# Mutating an antibody Fv against an Actinomadura monooxygenase

The target was antibiotic biosynthesis monooxygenase from Actinomadura: MALPEPPYIAVYITSILSDDLDGYDELNDQMVKLSEEQPGYLGRESLPGEGNEERVVIYWRDLESLKGWRLHPEHQVAMRAGRERYYTSYDIRVTRVEREYGFRRDPAG

The starting Fv, numbered sequentially along each chain, was: VH: QVQLVQSGAEVKKPGSSVKVSCKASGYTLNSYTISWVRQAPGQGLEWIGGIHALVAIANYNAKFQGRVTITVDKSTTTAYMELSSLRSEDTAVYFCARRSVLKPRGGFDVWGQGTTVTVSS VL: DIQMTQSPSSLSASVGDRVTITCKASQSVWNYLAWYQQKPGKAPKFLIYAASSRESGVPDRFSGSGSGTDFTLTISSLQPEDFATYFCQQGSAYPFTFGQGTKLEIK

Backbone model:
Amino acid sequence: MALPEPPYIAVYITSILSDDLDGYDELNDQMVKLSEEQPGYLGRESLPGEGNEERVVIYWRDLESLKGWRLHPEHQVAMRAGRERYYTSYDIRVTRVEREYGFRRDPAG
Amino acid sequence: QVQLVQSGAEVKKPGSSVKVSCKASGYTLNSYTISWVRQAPGQGLEWIGGIHALVAIANYNAKFQGRVTITVDKSTTTAYMELSSLRSEDTAVYFCARRSVLKPRGGFDVWGQGTTVTVSS
Amino acid sequence: DIQMTQSPSSLSASVGDRVTITCKASQSVWNYLAWYQQKPGKAPKFLIYAASSRESGVPDRFSGSGSGTDFTLTISSLQPEDFATYFCQQGSAYPFTFGQGTKLEIK
């Protein structure tokens, strides 16, 4: 996944799933596809989680585009389903990436 | 063929309730919402509310909050709208219409034929 | 609520004319803007989504443009079957709202 030059927004979401997951995978797939169509969407990636923990980072061009996603009618349905059924807890950290650095080691030979 | 077929016309007295059905066919409901939109004689279109078929979660226009209930029965692929405490101003044609959750910039692509509800003494 | 205001409320035109209908939102709806055609006694027919994309089966003479708050529906060469009322609709936020309609009469 190639991100643009900083700055951009990285939203870190950690969720703890409940025991009531009927329809969750399908609803989640709908939201992933929907978010990809949003203005300012840059990408997403899953992070390792343990047990019933889910961790994801979603990248956005700016706070205005993130606000558009937060207010999106279909996303609001999913957030309500999450609070009422699918999650026992979640936390969300909204961050701005100011700089990024990298290193790649060339393979020998 | 994708279709939304609504129940027939209703004549109601003030203070009563009406329940309109919308039978969906020709598609899988799970990735769509079904909304209700009304049109009073000679007037424009007004969104009443809608329901996400997969999770059966409804959202309502605040104007109707407390008087309207929207439900879906997935086994019969039928959505319902019930409007209570009817008044003469509720006289309108009531349409159901679907919208794809997967096409966020889309609109209401298939509509039912409309159900005329007349509220009179 | 996001108010959608159409102009004009009605207009008359001849077959072959170019017709323009505008729709203004009280706040940005990005490109979450649809257009519908409605003939008397019928349900609305979906024409344009995402402000500028034609729904399948909609003739090329219909085009949409705009983003944010200002939108236009254009019919490039009016046909007799285009007599109808046209509505814009925003889909960016609940409650979904429609413009008041533009009645197009063919001379």

All structures and shifts in binding described here came from computation, not experiment.

## 1. VH N30H + A58E + R99Y

VH Asn30 hydrogen-bonded to target Glu26 and Gln30, VH Ala58 made a backbone hydrogen bond to target Arg80, and VH Arg99 formed a salt bridge with target Glu74. In a word, the prediction for replacing all three was worse. No reliable pose emerged, so I could not apportion blame.

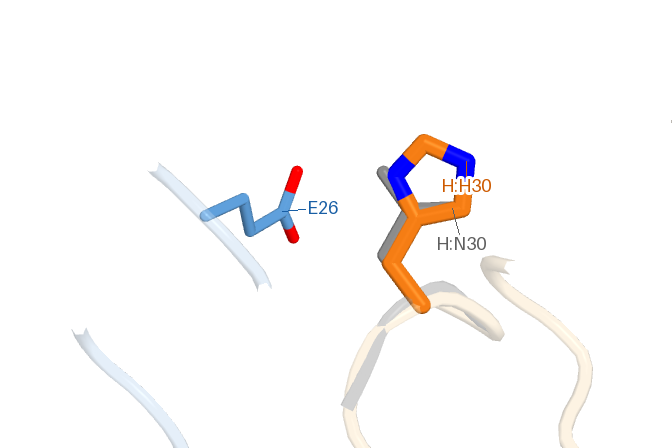
VH N30H beside target Glu26, with the old side chain gray, the new one orange and the target blue. Each close-up shows one of several predicted models, with close polar atoms joined by dashes; only those that persist from model to model count as bonds in the text.

## 2. VH V101H

VH Val101 rested against target Gln30 and Glu74. With histidine there, the binder's predicted hold loosened. The complex could not be modelled with confidence, but the ring may have been too bulky.

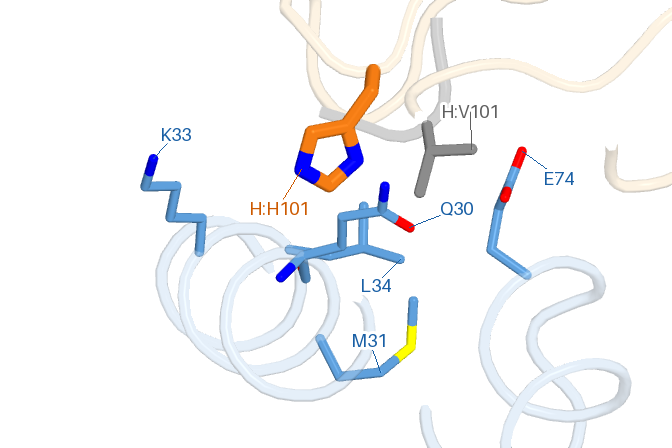
VH V101H among target Gln30, Met31, Lys33, Leu34 and Glu74.

## 3. VH L54T + VH I57M + VL S92F

VH Leu54 lay against target Glu26 and Leu27, VH Ile57 covered target Val77, Arg80 and Ala81, and VL Ser92 grazed target Leu71, His72 and Pro73. Making these mutations would, by prediction, severely compromise binding. Without a trustworthy pose, disrupted hydrophobic packing was only my guess.

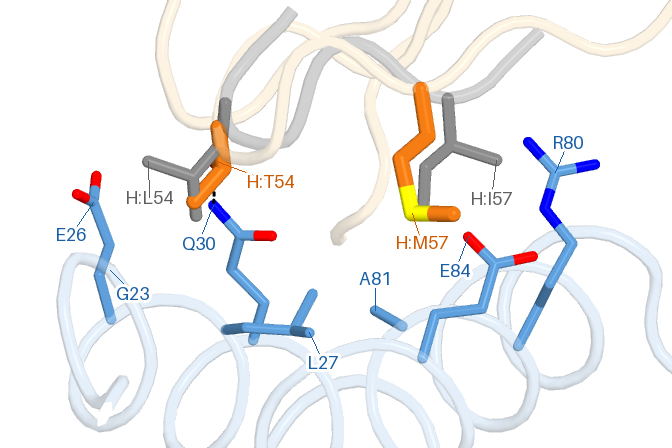
VH L54T + I57M near target Glu26, Leu27, Arg80 and Ala81.

## 4. VH H52Y

VH His52 hydrogen-bonded to target Gln30 and touched target Val77. My short verdict on the prediction was far better, and this variant replaced the start as the running best.

Tyrosine kept both contacts and also reached target Leu27, Met31 and Glu74. VH Thr33 gained packing against target Glu74, and VH Val55 against target Leu27 and Ala81, although VH Val101 left target Gln30. The larger ring probably filled a partly hydrophobic space between helices while still satisfying the glutamine.

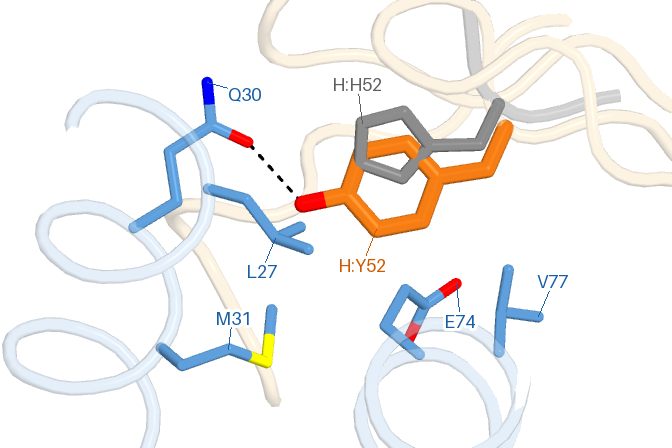
VH H52Y among target Leu27, Gln30, Met31, Glu74 and Val77.

## 5. VH L54D

VH Leu54 still leaned on target Glu26 and Leu27. With aspartate, the modelled grip slackened greatly. There was no dependable pose, but a carboxylate would plausibly repel the glutamate and offer the target leucine little to pack against.

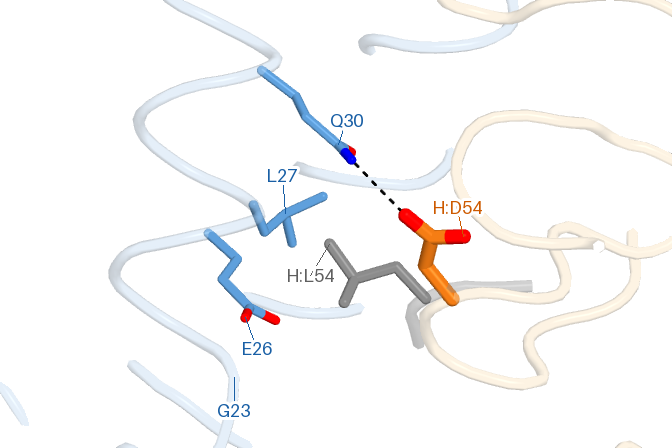
VH L54D beside target Gly23, Glu26, Leu27 and Gln30.

## 6. VH N30H + Y52Q + I57P

VH Asn30 bonded to target Glu26 and Gln30, VH Tyr52 bridged target Leu27 and Val77, and VH Ile57 lay along target Val77, Arg80, Ala81 and Arg85. Were all three replaced, binding would be expected to suffer badly. The pose was uncertain; losing the ring or straining the loop with proline could each have contributed.

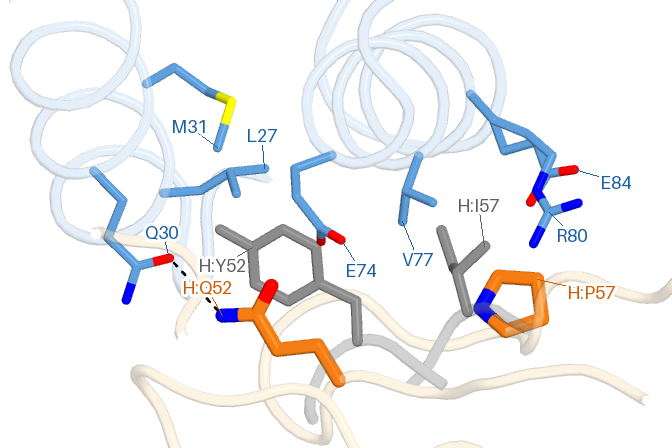
VH Y52Q + I57P near target Leu27, Gln30, Val77 and Arg80.

## 7. VL S92R

VL Ser92 only brushed target Leu71, His72 and Pro73. The computed result for arginine came down to one word: worse. It too merely skimmed the surface, while VH Val55 lost its contacts with target Ala81 and Arg85, and VL Tyr32 with target Pro39. Accommodating the long side chain may have shifted the Fv.

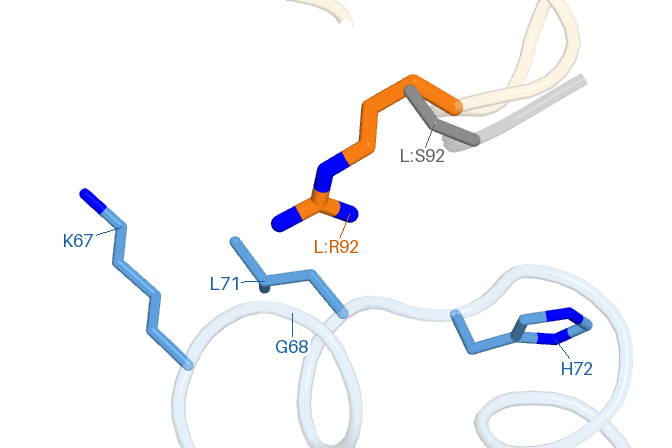
VL S92R near target Lys67, Gly68, Leu71 and His72.

## 8. VL Y94T

VL Tyr94 covered target Pro73 and Val77. With threonine, the predicted hold weakened. Only the proline contact survived, suggesting that threonine was too short to span this nonpolar patch.

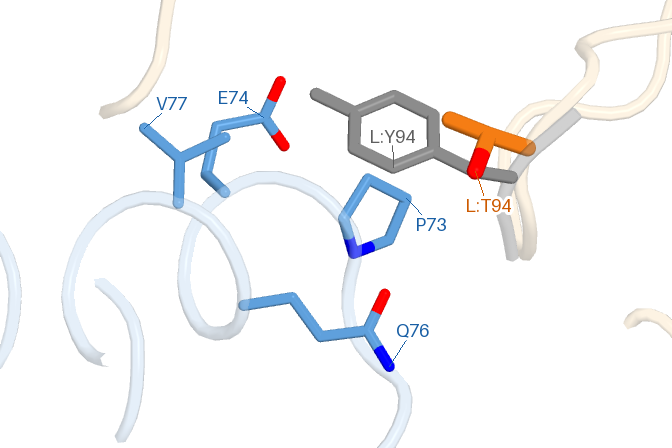
VL Y94T beside target Pro73, Glu74, Gln76 and Val77.

## 9. VH Y52L + V55T + R105N

VH Tyr52 sat among target Leu27, Gln30, Met31, Glu74 and Val77. VH Val55 contacted target Leu27, Ala81 and Arg85, and VH Arg105 formed a salt bridge with target Glu37. If made together, these mutations would be expected to impair binding greatly.

VH Leu52 retained only target Val77, VH Thr55 only target Ala81, and VH Asn105 had no stable partner. Thinner packing was a likely cause, though no mutation was isolated.

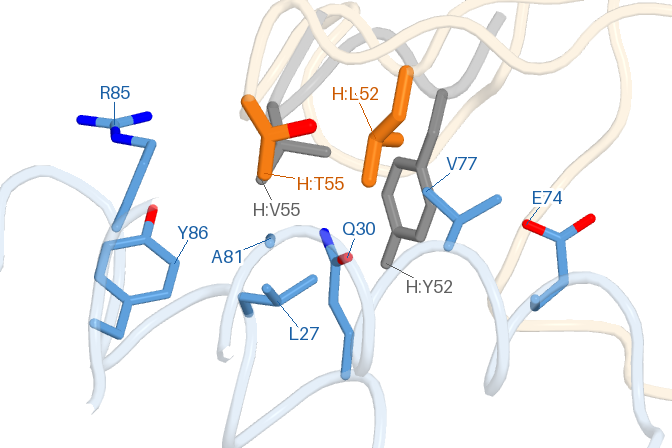
VH Y52L + V55T among target Leu27, Gln30, Val77, Ala81 and Arg85.

## 10. VH L54I

This mutation swapped VH Leu54, lying on target Glu26 and Leu27, for its isomer. Put briefly, the prediction was far worse. Isoleucine touched the same residues, and only the contact of VL Tyr32 with target Pro39 disappeared. That hardly explained so large a drop, although branching nearer the backbone may have fitted poorly.

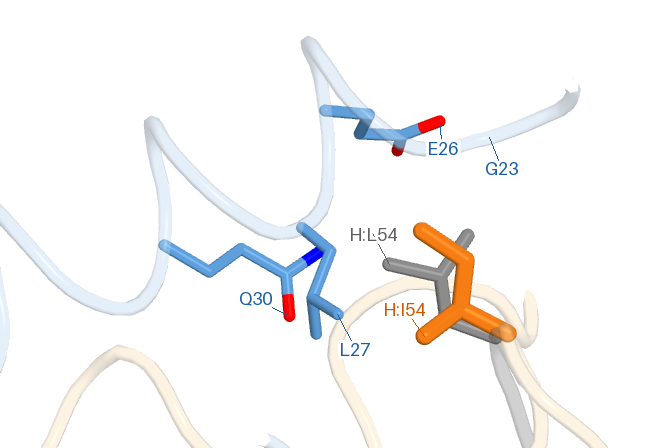
VH L54I beside target Gly23, Glu26, Leu27 and Gln30.

## 11. VH A58D

VH Ala58 held target Arg80 through its backbone. With aspartate, the computed hold loosened sharply. The backbone bond persisted, but no salt bridge formed, and VH Val55 lost target Ala81 and Arg85. I suspected that an unpaired charge had unsettled the loop.

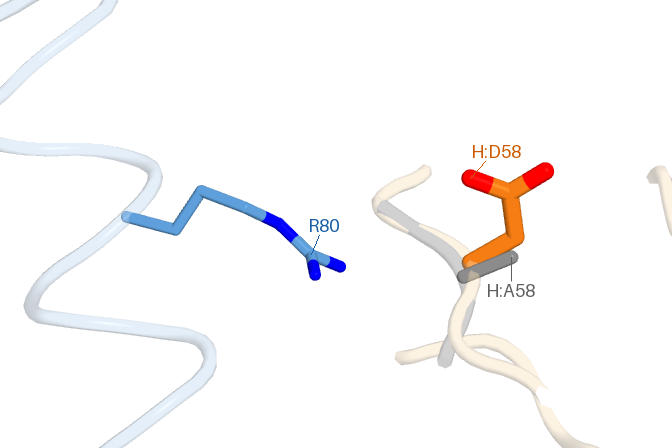
VH A58D beside target Arg80.

## 12. VL A93Y

VL Ala93 scarcely reached target Leu71 and Pro73. A tyrosine here would leave predicted binding about the same, and it was not kept. The ring settled against target Leu71, apparently too peripheral a contact to matter.

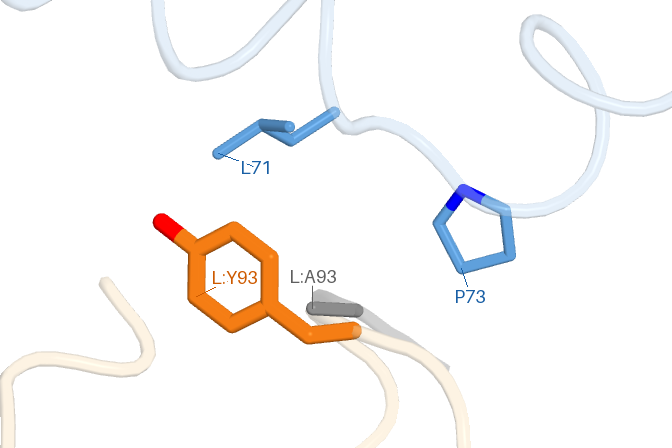
VL A93Y near target Leu71 and Pro73.

## 13. VH L102V

VH Leu102 lay against target Gln30 and Lys33. My word for the modelled outcome was better, and the mutation joined VH H52Y in the running best. Valine kept only target Gln30 in this model, so the contacts did not explain the gain. Perhaps the compact side chain was easier to seat.

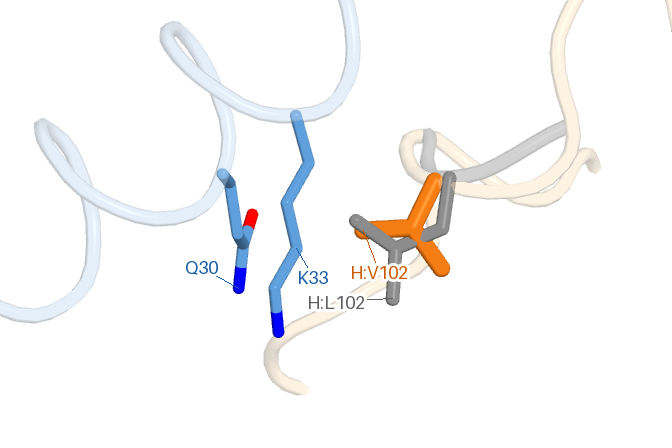
VH L102V beside target Gln30 and Lys33.

## 14. VH R105F

VH Arg105 now hydrogen-bonded to the backbone of target Glu37. With phenylalanine, the predicted grip was essentially unchanged, and arginine stayed. The ring found no lasting contact, implying that the bond had contributed little.

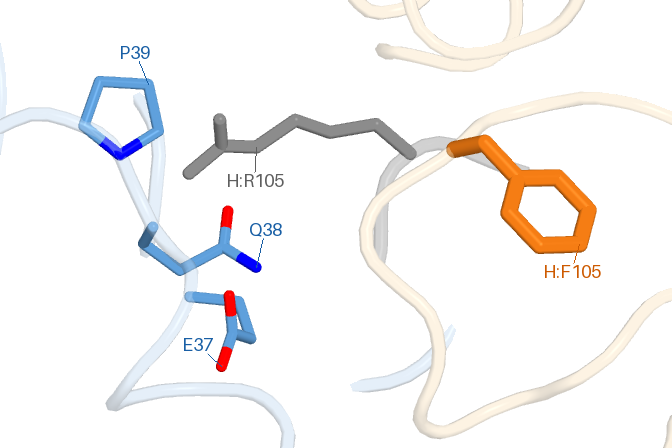
VH R105F near target Glu37, Gln38 and Pro39.

## 15. VH R99S

VH Arg99 packed against target Glu74 and paired with its charge. Cutting it back to serine would be expected to compromise binding. Serine made no stable contact, and VH Tyr52 also lost that glutamate, so the arginine probably both neutralized and positioned it.

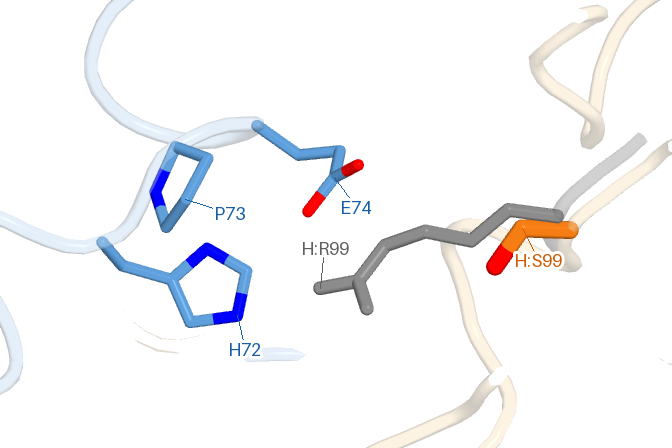
VH R99S near target His72, Pro73 and Glu74.

## 16. VH A53P + VH P104K + VL Y94F

VH Ala53 had no consistent partner, VH Pro104 by now just grazed target Leu34, and VL Tyr94 covered target Pro73 and Val77. Summed up, the prediction was better, and all three mutations entered the running best.

VL Phe94 preserved both contacts, while neither new VH residue engaged the target steadily. VH Val101 regained target Gln30, and VH Asn30 lost its hydrogen bond to target Glu26. Proline may have stiffened its loop, or phenylalanine better suited the nonpolar patch, but the credit could not be divided.

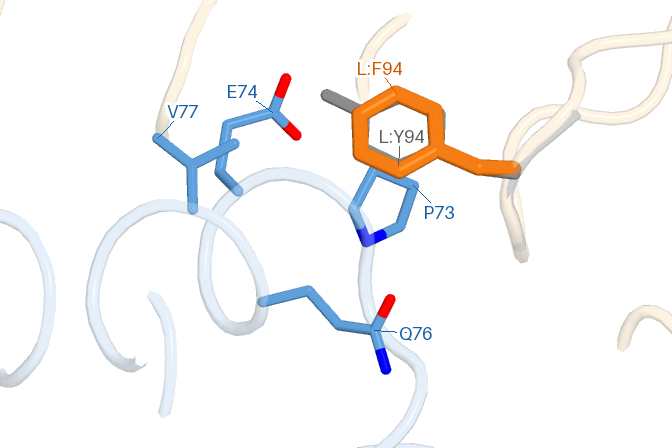
VL Y94F beside target Pro73, Glu74, Gln76 and Val77.

## 17. VH N59I + VL W30N + VL F94L

VH Asn59 brushed target Val77, VL Trp30 spread over target Pro39, Glu64 and Ser65, and VL Phe94 spanned target Pro73 and Val77. With these mutations, the modelled hold loosened. VH Ile59 packed against target Val77, but VL Leu94 lost it, and VL Asn30 only skimmed target Pro39. Removing two aromatic surfaces probably outweighed the new contacts.

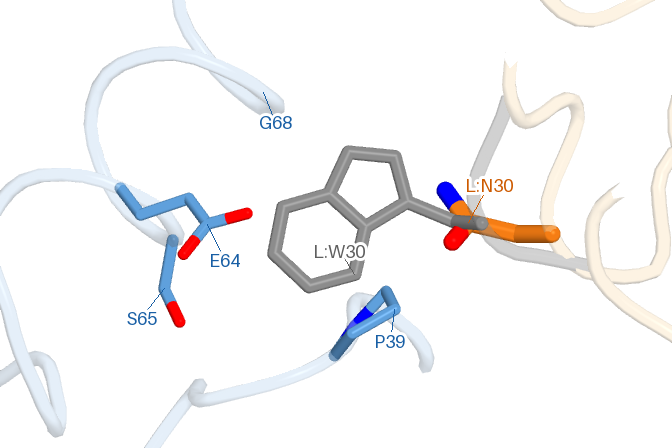
VL W30N near target Pro39, Glu64, Ser65 and Gly68.

## The final design and what the target wants

Variant 16 was best overall, carrying VH H52Y + A53P + L102V + P104K and VL Y94F, and was predicted to bind far better than the start.

Its sequence was: VH: QVQLVQSGAEVKKPGSSVKVSCKASGYTLNSYTISWVRQAPGQGLEWIGGIYPLVAIANYNAKFQGRVTITVDKSTTTAYMELSSLRSEDTAVYFCARRSVVKKRGGFDVWGQGTTVTVSS VL: DIQMTQSPSSLSASVGDRVTITCKASQSVWNYLAWYQQKPGKAPKFLIYAASSRESGVPDRFSGSGSGTDFTLTISSLQPEDFATYFCQQGSAFPFTFGQGTKLEIK

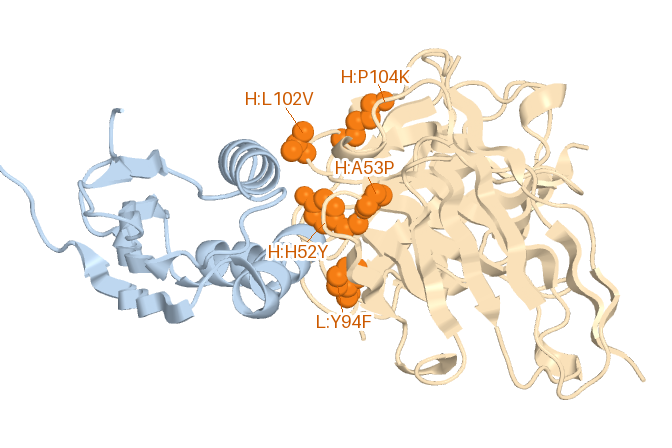
The final complex, with the target pale blue, the binder pale orange and side chains differing from the start as orange spheres.

The predictions favored closely fitted nonpolar packing on the target's helices, above all tyrosine at VH 52, reaching target Leu27, Met31 and Val77 while bonding to target Gln30. They also favored leucine specifically at VH 54, arginine at VH 99 opposite target Glu74, compact valines at VH 101 and 102, and an aromatic ring at VL 94 across target Pro73 and Val77. Support for VH Ile57 and VL Trp30 was less direct, since they changed only alongside other residues.

They argued against aspartate at VH 54 or 58, isoleucine at VH 54, histidine at VH 101 and arginine at VL 92. Extra rings at VL 93 or VH 105 brought no predicted benefit.